# Substitutions at an antibody interface with ferredoxin

The target is a ferredoxin from Actinomycetes, one of a family of small iron–sulfur electron carriers.

Target sequence: MTSVTVDPGRCTAYGICVGIHPDVFSIPAGSPVAVVTRDVLTDDDLEDVQEAIRACPAQALTLVED

Starting antibody Fv: VH: EVQLVQSGAEVKKPGESLKISCKGSGYSFKYNPIGWVRQMPGKGLEWMGIILLYSGYTRYSPSFQGQVTISADKSITTAYLQWSSLKASDTAMYYCARFEVEGRGIFPGLWGQGTLVTVSS VL: DIVMTQTPLSSPVTLGQPASISCRSSQSIVNGYGDNKLSWLQQRPGQPPRLLIYEASNRFSGVPDRFSGSGAGTDFTLKISRVEAEDVGVYYCMQDRYGLLTFGGGTKVEIK

The two are predicted to dock like this:
């Protein structure tokens, strides 16, 4: 079971992760930072989520494995 | 060499549409945001919003949400700023900037030359 | 919105003398790493803005070492150790803590 988290202290909310995977990441109106909108990642999500992790300059995104 | 080249000055009448451009040349990283900044005559800088060229993702300043459209054509590394109906108060200099990665942040290290938009009857 | 307040509005200086510009944010702009998300821009007359300082104290590439930044949290300072004629222009602070950038009102540096 794989998920991803956003560290709100690190995130600067430029939206790189949202651009890479808009079904997993969002910056809703009123939110200062990105949030995760999919509780459990599918196998099809993983390539783009890993790209978002690599592309985030603030390193605010973390994969969590159970 | 990396540059941002903006489209030329515009003289328009109220109610007309307009689309101005900001074209990147040279090397670019596909995730660097392009931001737009307004400077009204004799005034300071105002943040309008950003676009990520390759995804099309935009994030607007609340003051400009619904007032302009930011868009992109990634095939020519170009961002656009567009009005459907110009007002006299849109008279300003418009700059684009590309955000560059430094350490664990991104910062507006590269600026276009500006596009003067004049809207008058 | 995070409001950025700059002082002074105008800073006339004698050539070769120091200049100091203050910027205050309405709330902390420090991230979880302890980075101060404050930048300084210079705009010479008739030119686009130019990045001078990022994260409060780091000089951007090509910026002379007479420019320095300091401060933390909500209070920040740009210093020019010896003002030169080419330093005339308007200086802006800018915060980017949450991707919705805001600018200070600007400080005009001029030679008296």

The site is mostly loop: target D7 through G15, with I27, P32, V33, P57 and A58. Target helices add I16, V18, G19, I20, E51 and A55. Binder residues are marked VH or VL, and numbering is sequential along each chain. All structures and binding outcomes here come from computation, not experiment.

## Round 1: VH P33E, VL R97L and VL L101I

VH P33 grazes target Y14, VL L101 packs against it, and VL R97 hydrogen-bonds to the backbone of target P8, G9 and C11. The variant is predicted to bind far more weakly than the start. It has no reliable pose; leucine cannot replace arginine's hydrogen bonds, but any of the substitutions could be responsible.

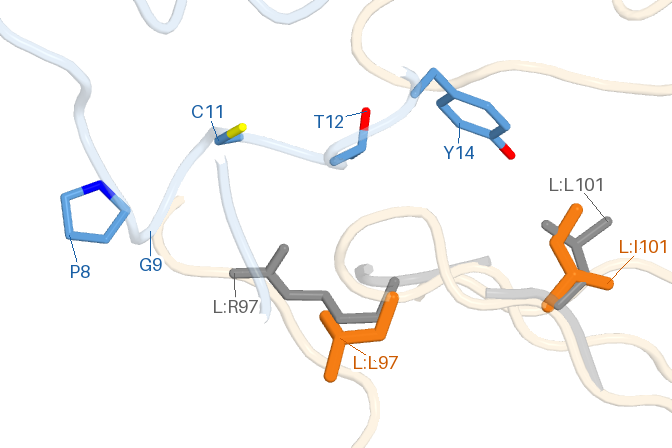
VL R97L and L101I overlaid on the earlier pose near target P8, G9, C11 and Y14, with old side chains gray, new ones orange and target residues blue. These views use one predicted model apiece and draw its polar contacts as dashes; some don't hold up in repeat predictions, and the text doesn't count them.

## Round 2: VH N32L

VH N32, in CDR-H1, has no persistent target contact. The substitution is predicted to be neutral and is not kept. Leucine finds no partner either, which probably explains the indifference.

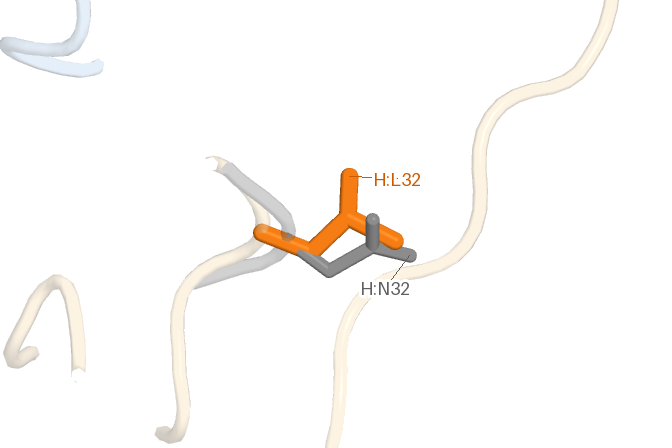
VH N32L, with no target residue close enough to draw.

## Round 3: VL R97H

Histidine replaces the CDR-L3 arginine that bonds to target P8, G9 and C11. This is predicted to be strongly deleterious. No dependable pose emerges, and histidine is probably too short to reach the same backbone carbonyls.

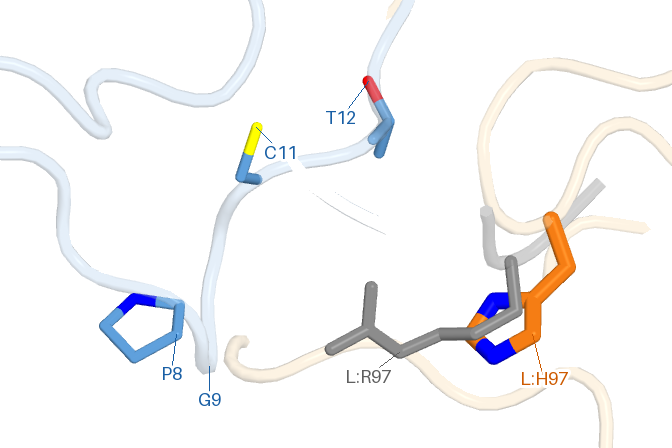
VL R97H beside target P8, G9, C11 and T12.

## Round 4: VH Y31L, VL D96K and VL L101F

VH Y31 lies against target I16, I20, E51 and A55 and hydrogen-bonds to E51. VL D96 bonds to target Y14, which VL L101 also touches. The combination is far inferior by the score. Its placement is uncertain, so lost hydrogen bonds, charge reversal and crowding all remain possible causes.

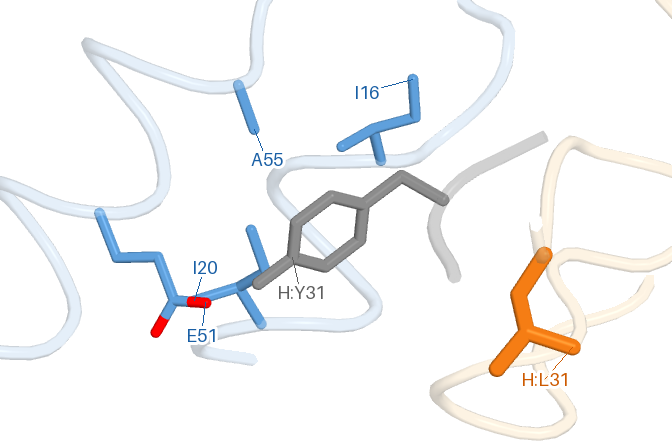
VH Y31L overlaid on the earlier pose near target I16, I20, E51 and A55.

## Round 5: VL Y98W

VL Y98 rests on target P32 and V33. Tryptophan is predicted to weaken binding. It keeps only P32, and neighboring VL R97 loses its bond to target P8, suggesting that the larger ring fits this patch poorly.

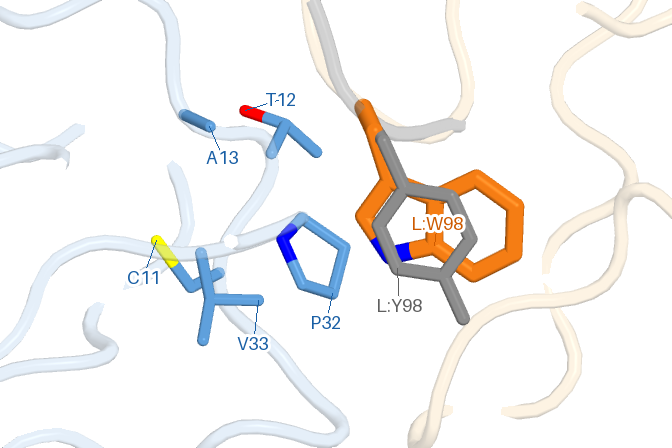
VL Y98W with target T12, A13, P32 and V33.

## Round 6: VL R97Y

Tyrosine takes the place of the arginine engaging the backbone of target P8, G9 and C11. This variant is expected to be a much weaker binder. It cannot be placed confidently; a phenol presumably cannot bridge carbonyls as a guanidinium group does.

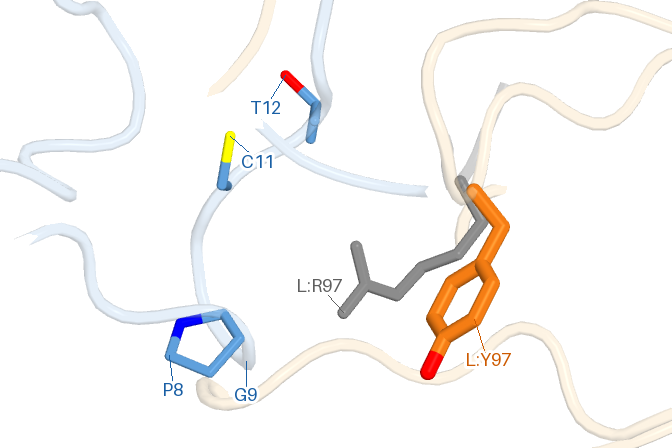
VL R97Y overlaid on the earlier pose near target P8, G9, C11 and T12.

## Round 7: VH F29Y

VH F29, in CDR-H1, makes no lasting contact with the target. The variant is predicted to bind more tightly and becomes the running best. Tyrosine makes none either, so contacts do not explain the gain; an effect on loop shape is possible.

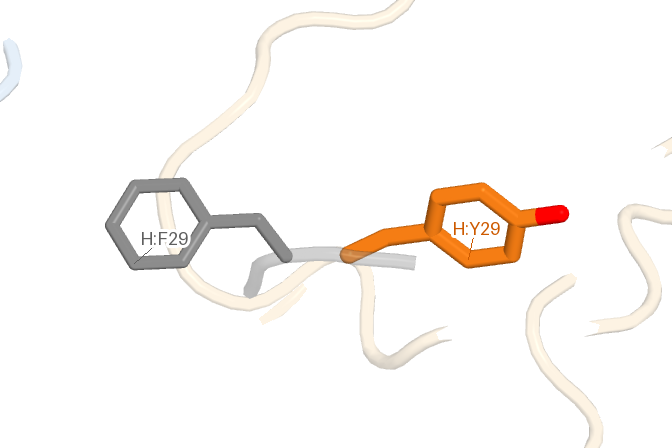
VH F29Y, with no target residue within drawing range.

## Round 8: VH F99S, VL D96H and VL R97Q

VH F99 and VL D96 both contact target Y14, while VL R97 holds the nearby target backbone. Together the substitutions are predicted to weaken binding greatly. There is no trustworthy pose, plausibly because both attachments are disturbed at once.

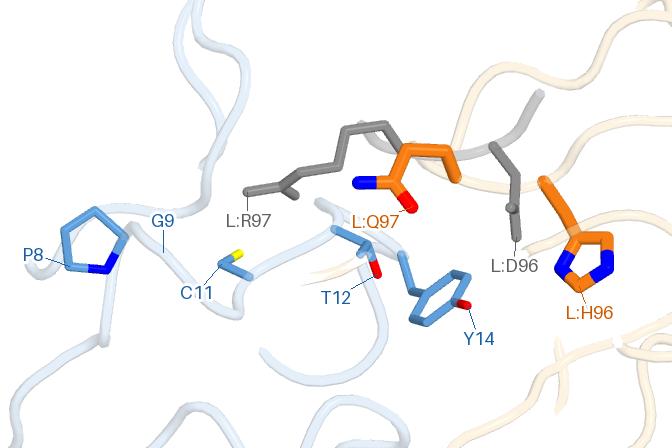
VL R97Q and D96H near target P8, G9, C11 and Y14.

## Round 9: VH F99Y, VL G32S and VL L101Y

VH F99 and VL L101 pack against target Y14, and VL G32 shares a main-chain hydrogen bond with target G9. The set is predicted to be beneficial and joins VH F29Y in the running best.

VL S32 keeps that bond and adds side-chain bonds to the backbone of target G9 and R10. Target Y14 loses VH positions 50 and 99, but packs against VL Y101 and gains hydrogen bonds with VL K37 and the VH I106 backbone. VL Y33 shifts from target A58 to Q59. The added polar contacts may explain the gain, though no substitution can be credited alone.

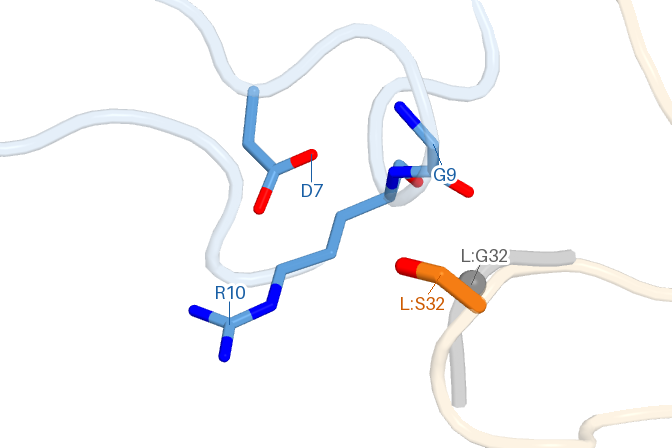
VL G32S beside target D7, G9 and R10.

## Round 10: VH R59K

VH R59, in CDR-H2, bonds to the backbone of target A13 and leans on target I27. Lysine is inferior by the score. The hydrogen bond survives, but the I27 contact goes, as does that between VL Y98 and target V33. Arginine's shape seems to matter beyond its charge.

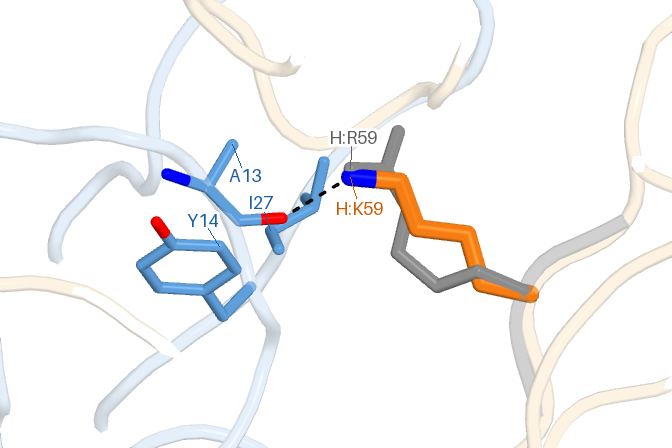
VH R59K with target A13, Y14 and I27.

## Round 11: VH P33L, VL S32G and VL D35E

VH P33 and VL D35 have no stable target contacts here, while VL S32 bonds to target G9 and R10. Predicted binding is essentially unchanged, and the running best stays. VH L33 reaches target I16 and VL Y33 regains target A58, but the serine's side-chain bonds vanish and VL Y101 leaves target Y14. Gains and losses may cancel.

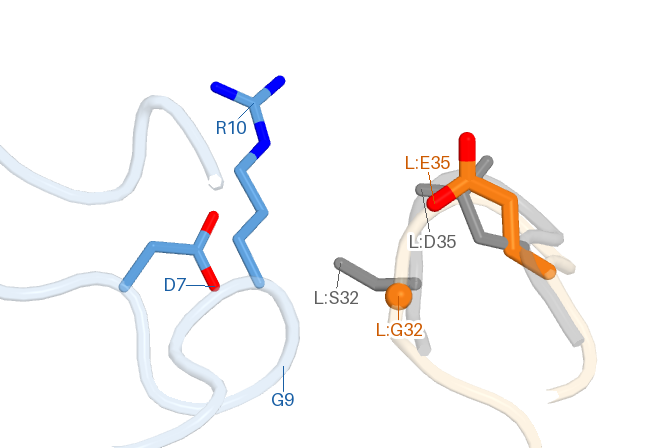
VL S32G and D35E near target D7, G9 and R10.

## Round 12: VH E100D and VL Y98N

VH E100 has no regular target partner; VL Y98 covers target P32 and V33. The variant is predicted to bind more weakly. VH D100 remains unengaged, VL N98 keeps only P32, and the VH I106 backbone bond to target Y14 disappears. Losing V33 echoes round 5 and may contribute, although the substitutions are not separated.

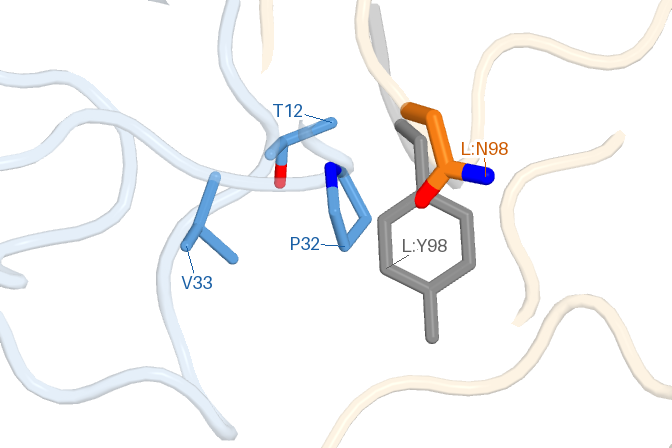
VL Y98N beside target T12, P32 and V33.

## Round 13: VL R97W

In the running best, VL R97 bonds to the backbone of target G9 and C11. Tryptophan is predicted to be severely deleterious. It makes no sustained contact, VL Y98 loses target V33, and VH I106 loses its bond to target Y14. Bulk apparently cannot stand in for arginine's flexible reach and hydrogen-bond donors.

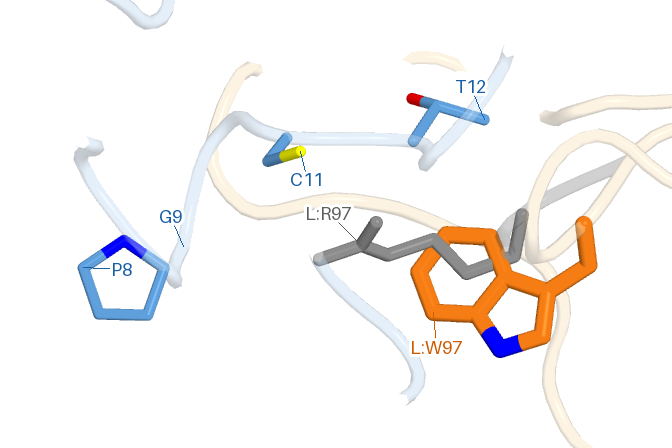
VL R97W with target P8, G9, C11 and T12.

## Round 14: VH Y31E and VH G103E

VH Y31 spans target I16, I20, E51 and A55, whereas VH G103 only brushes target P57. A much weaker binder is expected. VH E103 still brushes P57, but VH E31 loses the tyrosine's contacts. That loss is the likelier cause, since a carboxylate suits neither a hydrophobic patch nor target E51.

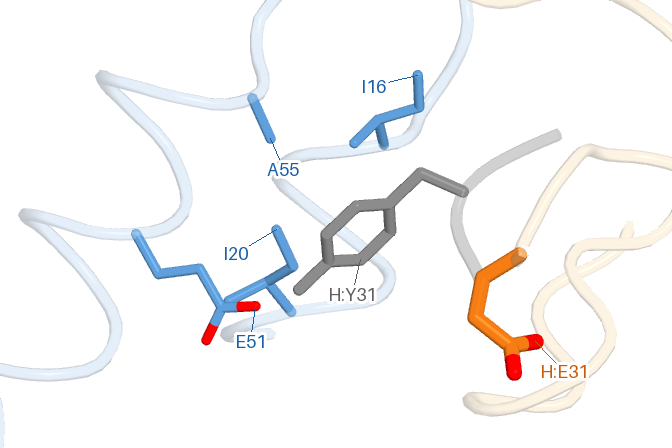
VH Y31E near target I16, I20, E51 and A55.

## Round 15: VH Y57W and VL Y101N

VH Y57 sits on target G15 and V18, and VL Y101 on target Y14. The pair is predicted to weaken binding. VH W57 additionally reaches target Y14 and I27, and VL N101 hydrogen-bonds to Y14. However, VH R59 loses I27 and VH I106 loses its bond to Y14, so the new contacts may displace more useful ones.

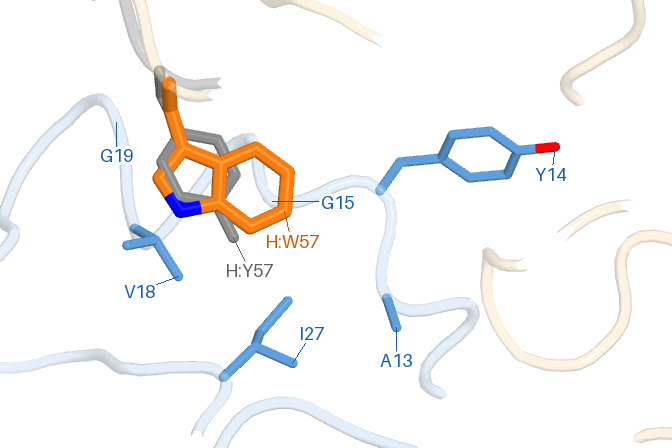
VH Y57W among target Y14, G15, V18 and I27.

## Round 16: VH Y57G and VH G105T

VH Y57 covers target G15 and V18, while VH G105 skims target Y14 and P57. By the score, this variant is far inferior. No convincing pose results; removing the ring could leave a gap, and threonine could crowd CDR-H3.

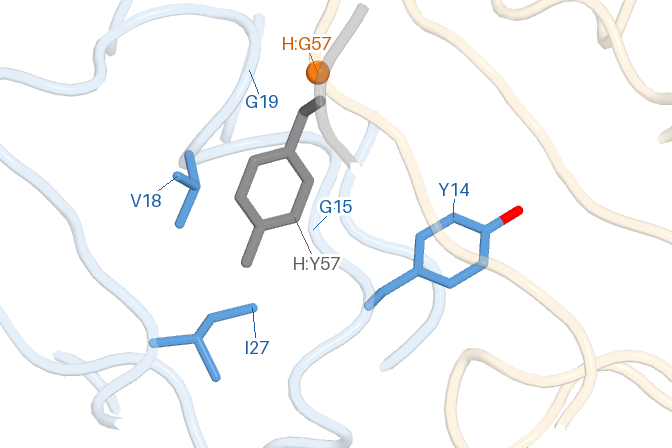
VH Y57G near target Y14, G15, V18 and G19.

## Round 17: VL N31T and VL Y33D

VL N31 lightly touches target G9 and R10; VL Y33 packs against R10 and hydrogen-bonds to target Q59. The pair is predicted to strengthen binding and is carried forward. VL D33 keeps the R10 packing and adds a salt bridge, VL T31 remains marginal, and VL D96 gains packing on target Y14. Charge pairing is the likely reason, though the aspartate is never tested alone.

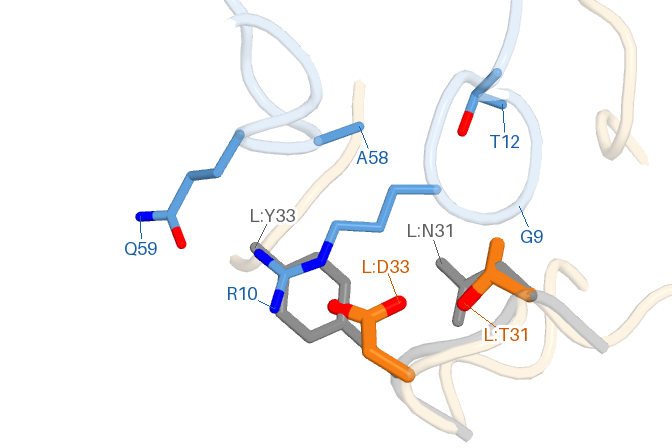
VL Y33D and N31T with target G9, R10, T12 and Q59.

## The final design

The overall best comes from round 17 and carries VH F29Y and F99Y with VL N31T, G32S, Y33D and L101Y. It is predicted to bind far more tightly than the start. Its interface is modelled confidently and also includes a salt bridge from VH K30 to target E51.

Final sequences: VH: EVQLVQSGAEVKKPGESLKISCKGSGYSYKYNPIGWVRQMPGKGLEWMGIILLYSGYTRYSPSFQGQVTISADKSITTAYLQWSSLKASDTAMYYCARYEVEGRGIFPGLWGQGTLVTVSS VL: DIVMTQTPLSSPVTLGQPASISCRSSQSIVTSDGDNKLSWLQQRPGQPPRLLIYEASNRFSGVPDRFSGSGAGTDFTLKISRVEAEDVGVYYCMQDRYGLYTFGGGTKVEIK

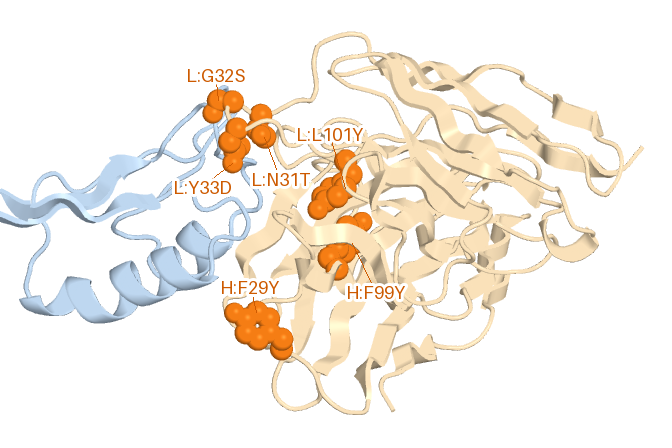
The final complex, with target pale blue, binder pale orange and side chains that differ from the start as orange spheres.

## What this target wants

Along the target's G9–T12 loop, the predictions favor hydrogen bonds to exposed backbone. Arginine at VL 97 is the clearest requirement: histidine, tyrosine and tryptophan each carry a large predicted penalty. Serine at VL 32 and aspartate at VL 33, facing target R10, are favored too, but only on evidence from combined substitutions.

Elsewhere the predictions favor tyrosines: at VH 31 on the helical patch, VH 57 over target G15 and V18, and VL 98 across target P32 and V33. Target Y14 is served by packing from VH I106 and VL Y101 and hydrogen bonds from VL D96 and K37. Arginine is preferred at VH 59, and tyrosine at VH 29 despite its lack of steady contact.

The predictions argue against shrinking the tyrosines at VH 31, VH 57 and VL 98, or placing an acid opposite target E51. They also discourage adding bulk for its own sake, since every variant that introduces tryptophan is expected to bind more weakly.